Sequence variants of a minibinder against the mouse BAHD1 BAH domain

The target was the BAH domain of mouse Bromo adjacent homology domain-containing 1 protein.

Target sequence: ETIRVRDTVLLKSGPRKTSTPYVAKISALWENPESGELMMSLLWYYRPEHLQGGRSPSMHEPLQNEVFASRHQDQNSVACIEEKCYVLTFAEYCRFCAMAKRRGEGLPSRKTALVPPSADYSTPPHRTVPEDTDPELVFLCRHVYDFRHGRILKNP

Starting binder sequence: QYFTSLEQVLRFAVRVLDTEAVEELFEEMEAAGPKTDKGLKEFMIKFMEKELGIKLIAEVPDDN

The two are predicted to dock like this:
């Protein structure tokens, strides 16, 4: 499986296999020239249970697979990647749910992309979700978490 | 407004509607639907009520 800049990935969160992995977006990739180790820069996605200060009224009931984008950057070894995952908008997430339902019922596939191309561009590879993707690898992101102020930023 | 969570409504819609109805719901919701969580919930509830011929209750329970 190929990993690219802009892909989202699950990362090991501790030494145990049962630890819930972190979710992050790759912003850069490089090789350490001395060791040959592959390194990456990440932008963290926050899970609801990890938001600072607990709940706010706007977070009363987050969606089950919801994560929050952030500007929290870090660096890590590519070896910490467990698996590629997919972080979708609400409309894309709904399309994924419908497609998964169709597949689970044995109905023929539709020819509609989960992430349709824009008028000017084809769907980029990091926005393409395979039809048979495990739903546990699919996340919804609707909001940005401002980790410095402990607040969710909602778009008008 | 105090309503069922968006996740609860979405999961219910996917469970109770047939596949073609789910696809129609999401196409209509994306094309001309609302942009807020409340509006999305109400849109899906109205669609299900019409499609299934039922009345749904979207009320937040009293909690302490």
């Amino acid at each position: 499986e190929t990993i690219r800049v802009r892909d989202t990935v699950l990362l090991k969160s501790g030494p145990r296999k049962t630890s819930t992995p972190y979710v992050a977006k790759i912003s850069a990739l490089w090789e350490n020239p001395e060791s040959g180790e592959l390194m990456m820069s990440l932008l963290w996605y926050y899970r609801p249970e990890h938001l600072q200060g607990g709940r706010s009224p706007s977070m009363h009931e987050p969606l089950q697979n919801e994560v929050f984008a952030s500007r929290h950057q870090d660096q890590n070894s590519v070896a910490c990647i467990e698996e590629k995952c997919y972080v979708l908008t609400f409309a894309e997430y709904c399309r994924f749910c419908a497609m998964a339902k169709r597949r689970g019922e044995g109905l023929p596939s539709r020819k509609t992309a989960l992430v349709p191309p824009s008028a000017d561009y084809s769907t980029p590879p990091h926005r393409t979700v395979p039809e048979d993707t495990d739903p546990e690898l699919v996340f919804l992101c609707r909001h940005v978490y401002d980790f410095r102020h402990g607040r969710i930023l909602k778009n008008p | 407004q105090y309503f069922t969570s968006l996740e609860q409504v979405l999961r219910f819609a996917v469970r109770v509607l047939d596949t073609e109805a789910v696809e129609e719901l999401f196409e209509e919701m994306e094309a001309a639907g609302p942009k807020t969580d409340k509006g999305l919930k109400e849109f899906m509830i109205k669609f299900m009520e019409k499609e299934l011929g039922i009345k749904l209750i979207a009320e937040v329970p009293d909690d302490n």

All structures and binding effects were computed, and would need confirmation by experiment.

The first variant combined p.Glu7Phe and p.Thr19Lys. Binder Glu7, in helix 1, lay against target Leu63 and hydrogen-bonded to the Gln64 backbone; binder Thr19, in helix 2, touched target Arg102 and Leu107 and hydrogen-bonded to Glu105. According to the prediction, the variant bound far worse than the starting design, which remained the incumbent, or best design so far. No reliable pose emerged to explain why.

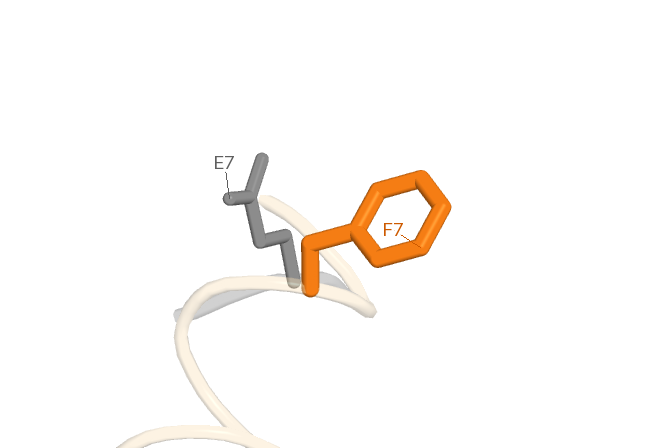
Mutation p.Glu7Phe, with the old binder overlaid on the new pose (old side chain gray, new orange; target residues, elsewhere blue, too distant to draw). The close-ups each come from a single predicted structure, whose polar contacts are dashed; the description keeps to bonds found in a majority of the models.

Next came p.Glu7Trp, p.Thr19Gln, p.Asp37Gln and p.Leu40Met. In binder helix 3, Asp37 formed a salt bridge with target Arg142, and Leu40 rested on target Phe90. This variant was predicted to bind far less tightly than the incumbent. Its placement was uncertain, and no single mutation could be blamed.

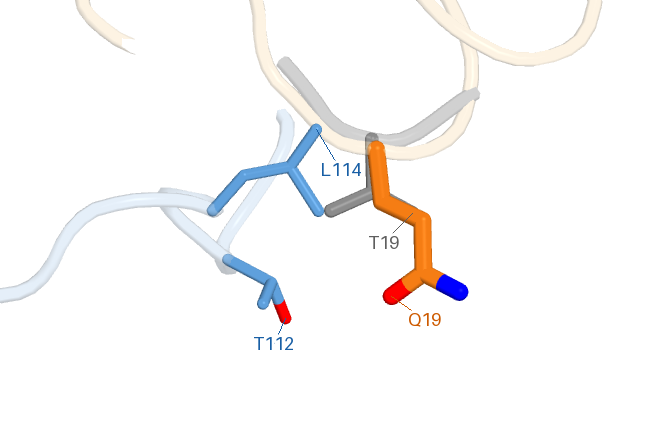
Mutation p.Thr19Gln with target Thr112 and Leu114, old binder overlaid on the new pose.

Mutations p.Glu7Gln and p.Asp37Asn neutralized the acids facing target Gln64 and Arg142. The computed comparison slightly favored the variant, which became the incumbent. Binder Gln7 kept the backbone hydrogen bond, while Asn37 hydrogen-bonded to target Arg142. Similarly sized amides apparently served without a charge.

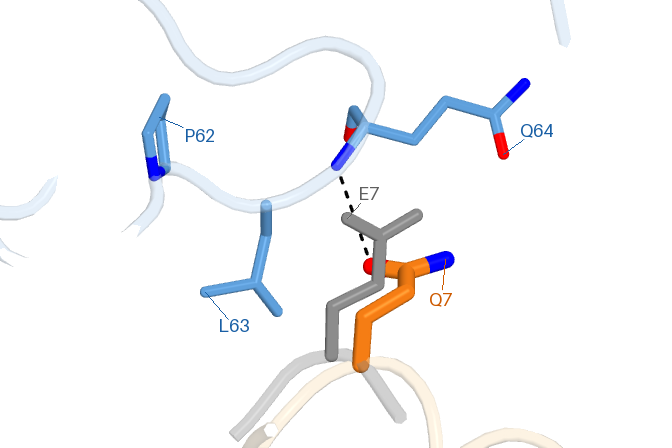
Mutation p.Glu7Gln with target Pro62, Leu63 and Gln64.

Mutation p.Thr4Lys, at a loop residue grazing target Glu61, accompanied p.Thr19Gln, beside target Glu105. In the prediction, this variant bound far worse than the incumbent. Like both earlier variants with longer residues at position 19, it lacked a dependable pose, suggesting limited room there.

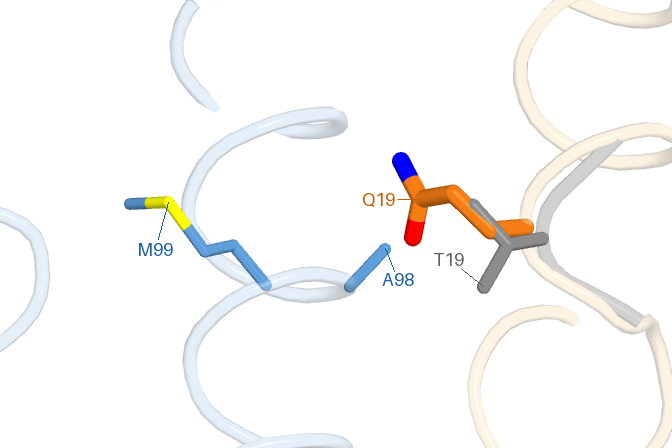
Mutation p.Thr19Gln with target Ala98 and Met99, old binder overlaid on the new pose.

In helix 2, p.Phe26Leu replaced a ring covering target Cys94 and Ala98, and p.Glu30Lys reversed a charge paired with target Arg95. Modelled binding was much weaker than the incumbent's. The binder could not be placed reliably, although lost packing and charge repulsion were plausible causes.

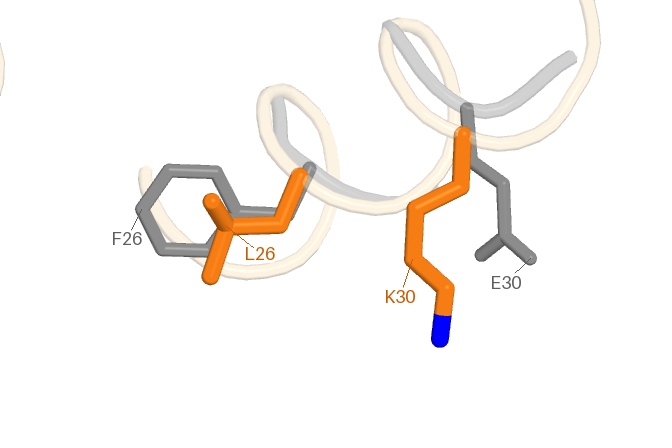
Mutations p.Phe26Leu and p.Glu30Lys, old binder overlaid on the new pose, with no target residue within drawing range.

The pair p.Arg11Asp and p.Thr19Ala replaced residues hydrogen-bonded to target Gln64 and Glu105, respectively. The predicted advantage went to the variant, making it the incumbent. Binder Asp11 made no lasting contact, whereas Ala19 nestled against target Lys101 and Arg102 and bonded to Glu105 through its own backbone. The small side chain may have allowed a closer approach, though neither mutation was tested alone.

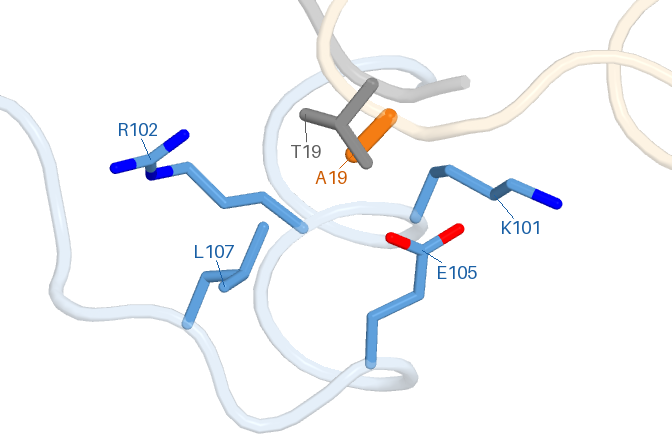
Mutation p.Thr19Ala with target Lys101, Arg102, Glu105 and Leu107.

Mutations p.Val14Leu and p.Leu40Ile, at residues touching target Lys101 and Phe90, joined the reversions p.Ala19Thr and p.Asn37Asp. According to the calculation, binding roughly matched the incumbent's, so none was kept. Binder Leu14 reached target Cys97, binder Ile40 still met target Phe90, and the reverted residues regained their original contacts. Gains and losses may have cancelled.

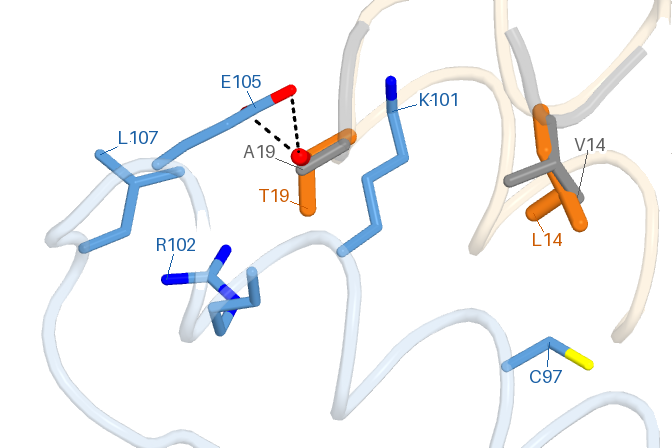
Mutations p.Ala19Thr and p.Val14Leu with target Cys97, Lys101, Arg102 and Glu105.

Mutation p.Asp18Tyr altered a loop residue skimming target Lys101 and Glu105, and p.Asn37His one contacting target His60 and Arg142. This variant was expected to bind far less tightly than the incumbent. Binder His37 retained both partners and Tyr18 stayed peripheral. Although binder Val22 left target Lys101, the contacts did not explain so large a decline.

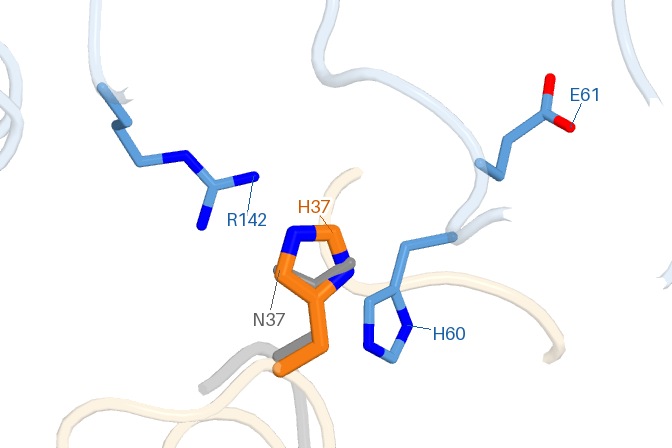
Mutation p.Asn37His with target His60, Glu61 and Arg142.

Next, p.Glu23Val removed an acid bridging target Arg102 and Arg110, while p.Leu40Trp enlarged a neighbor of target Phe90. The incumbent held a large computed advantage. Binder Val23 touched both arginines without balancing their charge, and Trp40 extended to target Arg142. Lost salt bridges or crowding could have been responsible.

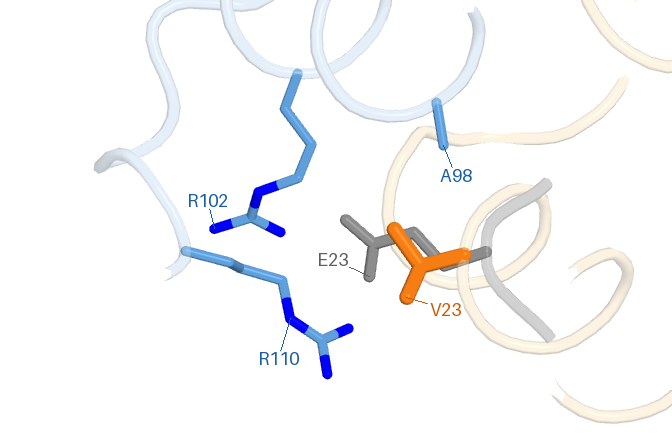
Mutation p.Glu23Val with target Ala98, Arg102 and Arg110.

The reversions p.Ala19Thr and p.Asn37Asp, facing target Glu105 and Arg142, were then tried by themselves. By prediction, the variant bound worse than the incumbent. Binder Asp37 recovered its salt bridge, and Thr19 touched target Leu107 instead of Lys101. This implied that p.Val14Leu and p.Leu40Ile had together offset the reversions earlier.

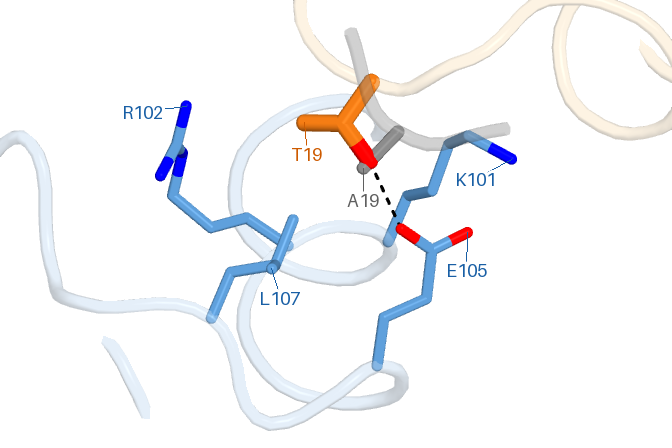
Mutation p.Ala19Thr with target Lys101, Arg102, Glu105 and Leu107.

Another variant paired p.Val14Leu with p.Leu40His, changing side chains that met target Lys101 and Phe90. It was modelled to bind about as tightly as the incumbent, which was retained. Binder Leu14 again reached target Cys97, and His40 lay against target Phe90, suggesting some tolerance at position 40.

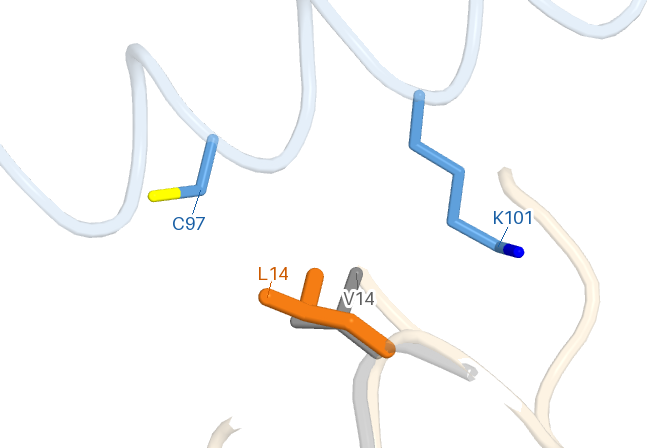
Mutation p.Val14Leu with target Cys97 and Lys101.

Mutations p.Asp18Phe and p.Glu30Phe replaced the peripheral loop acid and the partner of target Arg95. The predicted comparison favored the incumbent. Binder Phe18 remained marginal, while Phe30 covered target Phe90, Ala91 and Cys94. That packing may not have repaid the lost acids, even with binder Glu27 taking over the salt bridge.

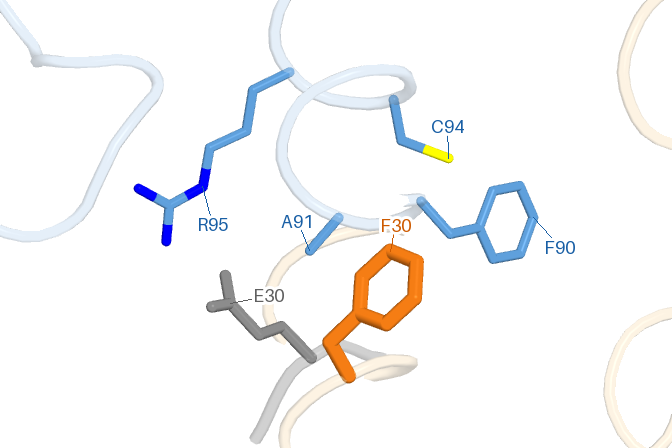
Mutation p.Glu30Phe with target Phe90, Ala91, Cys94 and Arg95.

Both p.Met29Ile and p.Leu40Val changed residues resting on target Phe90. According to the model, the variant bound far worse than the incumbent. Binder Val40 kept contact, but Ile29 scarcely reached the ring and Phe26 lost target Ala98. Shorter, beta-branched side chains probably fitted this patch poorly.

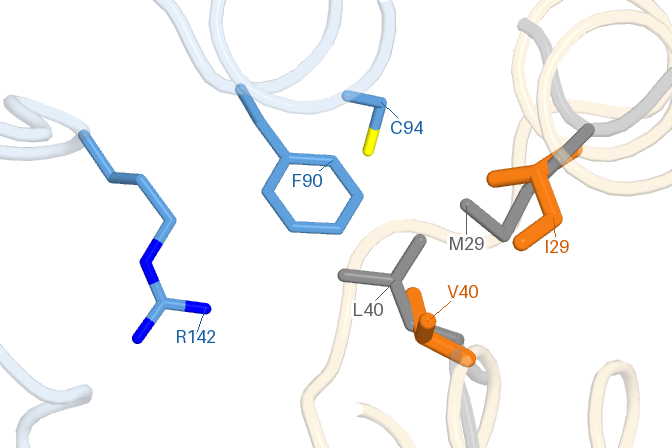
Mutations p.Leu40Val and p.Met29Ile with target Phe90, Cys94 and Arg142.

Mutation p.Leu10Ile, at a residue brushing target Tyr93, came with p.Val22Phe, p.Glu23Trp and p.Phe26Ile, on the helix face contacting target Cys94, Ala98, Lys101, Arg102 and Arg110. Predicted binding was far weaker than the incumbent's. All four new side chains found packing partners, but position 23 lost its salt bridges and binder Ala19 its hydrogen bond. Added bulk may have displaced helix 2.

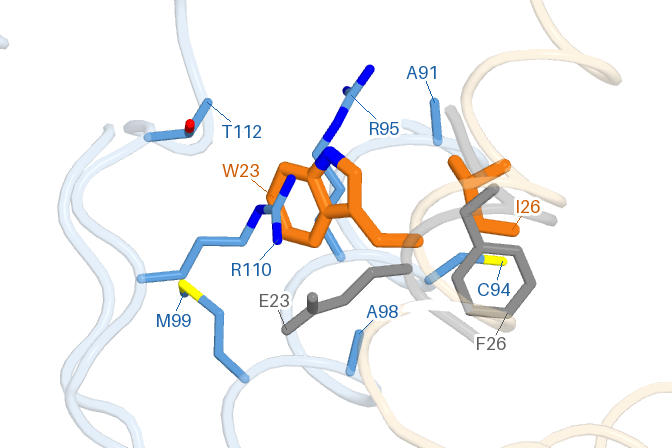
Mutations p.Glu23Trp and p.Phe26Ile with target Cys94, Arg95, Ala98 and Arg110.

Mutations p.Val14Gln and p.Glu30Asp altered the partners of target Lys101 and Arg95. The computed result was a tie, and the incumbent stayed. Binder Gln14 kept its backbone hydrogen bond and Asp30 the salt bridge, suggesting that charge mattered more than length at position 30.

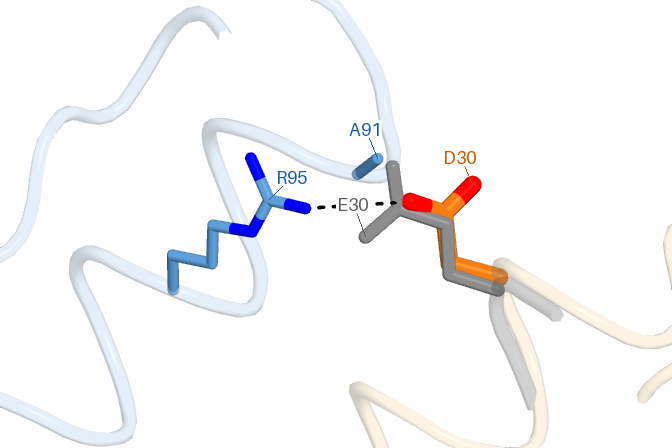
Mutation p.Glu30Asp with target Ala91 and Arg95.

Mutation p.Leu17Asp changed a loop residue whose backbone bonded to target Lys101, while p.Glu23Trp removed the acid pairing with target Arg102 and Arg110. In the prediction, the variant bound far worse than the incumbent. No trustworthy pose resulted, but every variant lacking binder Glu23 had fared badly, consistent with a need for its charge.

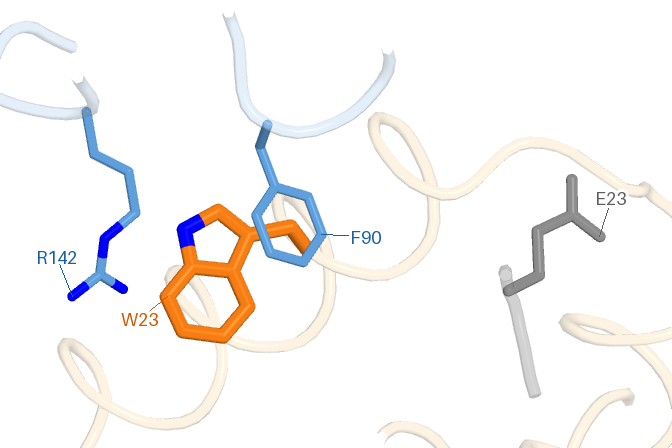
Mutation p.Glu23Trp with target Phe90 and Arg142, old binder overlaid on the new pose.

Mutations p.Val14Leu and p.Asp18Ser, both near target Lys101, accompanied p.Ile45Val and p.Ile57Lys, at sites without persistent target contact. This variant was predicted to bind more tightly and became the incumbent. Binder Leu14 met target Cys97, Ser18 stayed peripheral, and Ala19 lost its contacts with target Arg102 and Glu105. Because binder Leu14 had also appeared in two ties, it could not take sole credit.

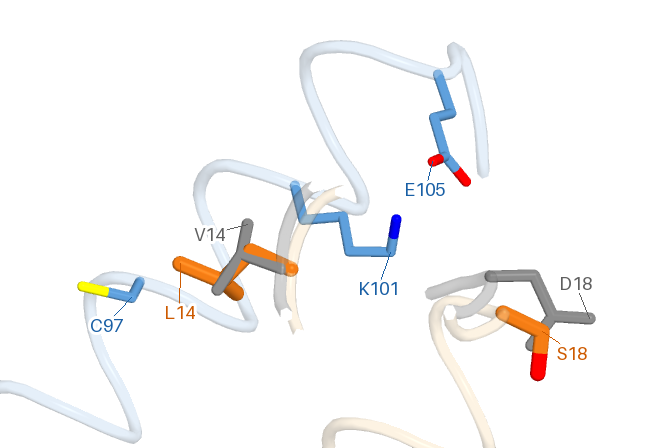
Mutations p.Val14Leu and p.Asp18Ser with target Cys97, Lys101 and Glu105.

Mutation p.Leu14Met changed the residue on target Cys97, and p.Glu20Trp an acid loosely adjoining target Arg102 and Arg110. The predicted advantage lay with the incumbent. Binder Met14 touched target Cys97 and Lys101, whereas Trp20 found no stable partner. Removing negative charge near the arginines may have been costly.

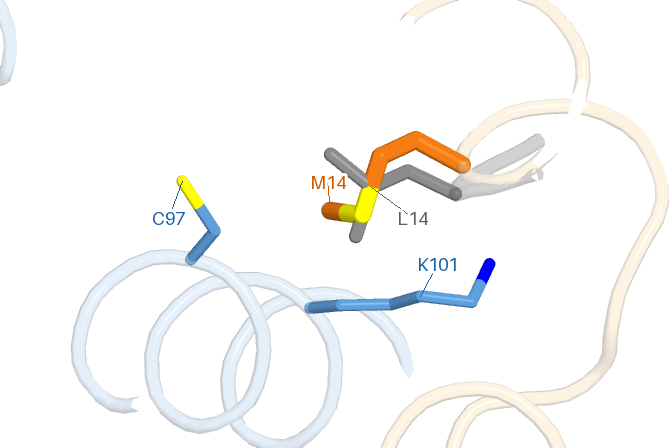
Mutation p.Leu14Met with target Cys97 and Lys101.

The best design carried p.Glu7Gln, p.Arg11Asp, p.Val14Leu, p.Asp18Ser, p.Thr19Ala, p.Asp37Asn, p.Ile45Val and p.Ile57Lys. Its interface was modelled with confidence, and its predicted binding far surpassed that of the start.

Final binder sequence: QYFTSLQQVLDFALRVLSAEAVEELFEEMEAAGPKTNKGLKEFMVKFMEKELGIKLKAEVPDDN

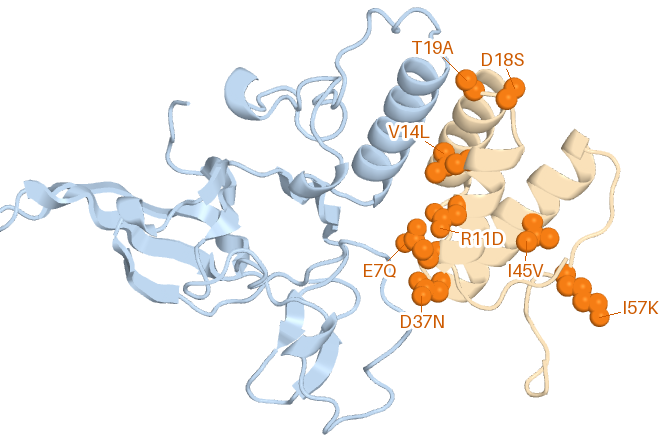
The final complex, with target pale blue, binder pale orange and side chains differing from the start as orange spheres.

Overall, the predictions favored a hydrophobic center flanked by polar contacts, although mutations were always assessed in combination. At the center, binder Val22 and Phe26 covered the target surface around Cys94 and Ala98, binder Met29 and Leu40 met target Phe90, and binder Leu14 reached target Cys97. Acids at binder positions 23 and 30 paired with target Arg102, Arg110 and Arg95. Amides at 7 and 37 hydrogen-bonded to target Gln64 and to Glu61 and Arg142, respectively; the binder backbone at 14 and 17 held target Lys101, and binder Lys41 paired with target Glu61. The predictions preferred a small residue at 19, and disfavored variants that lengthened it, removed the acid at 23 or 30, replaced Phe26, shortened 29 and 40 together, or placed aromatic rings at the peripheral positions 18 and 20.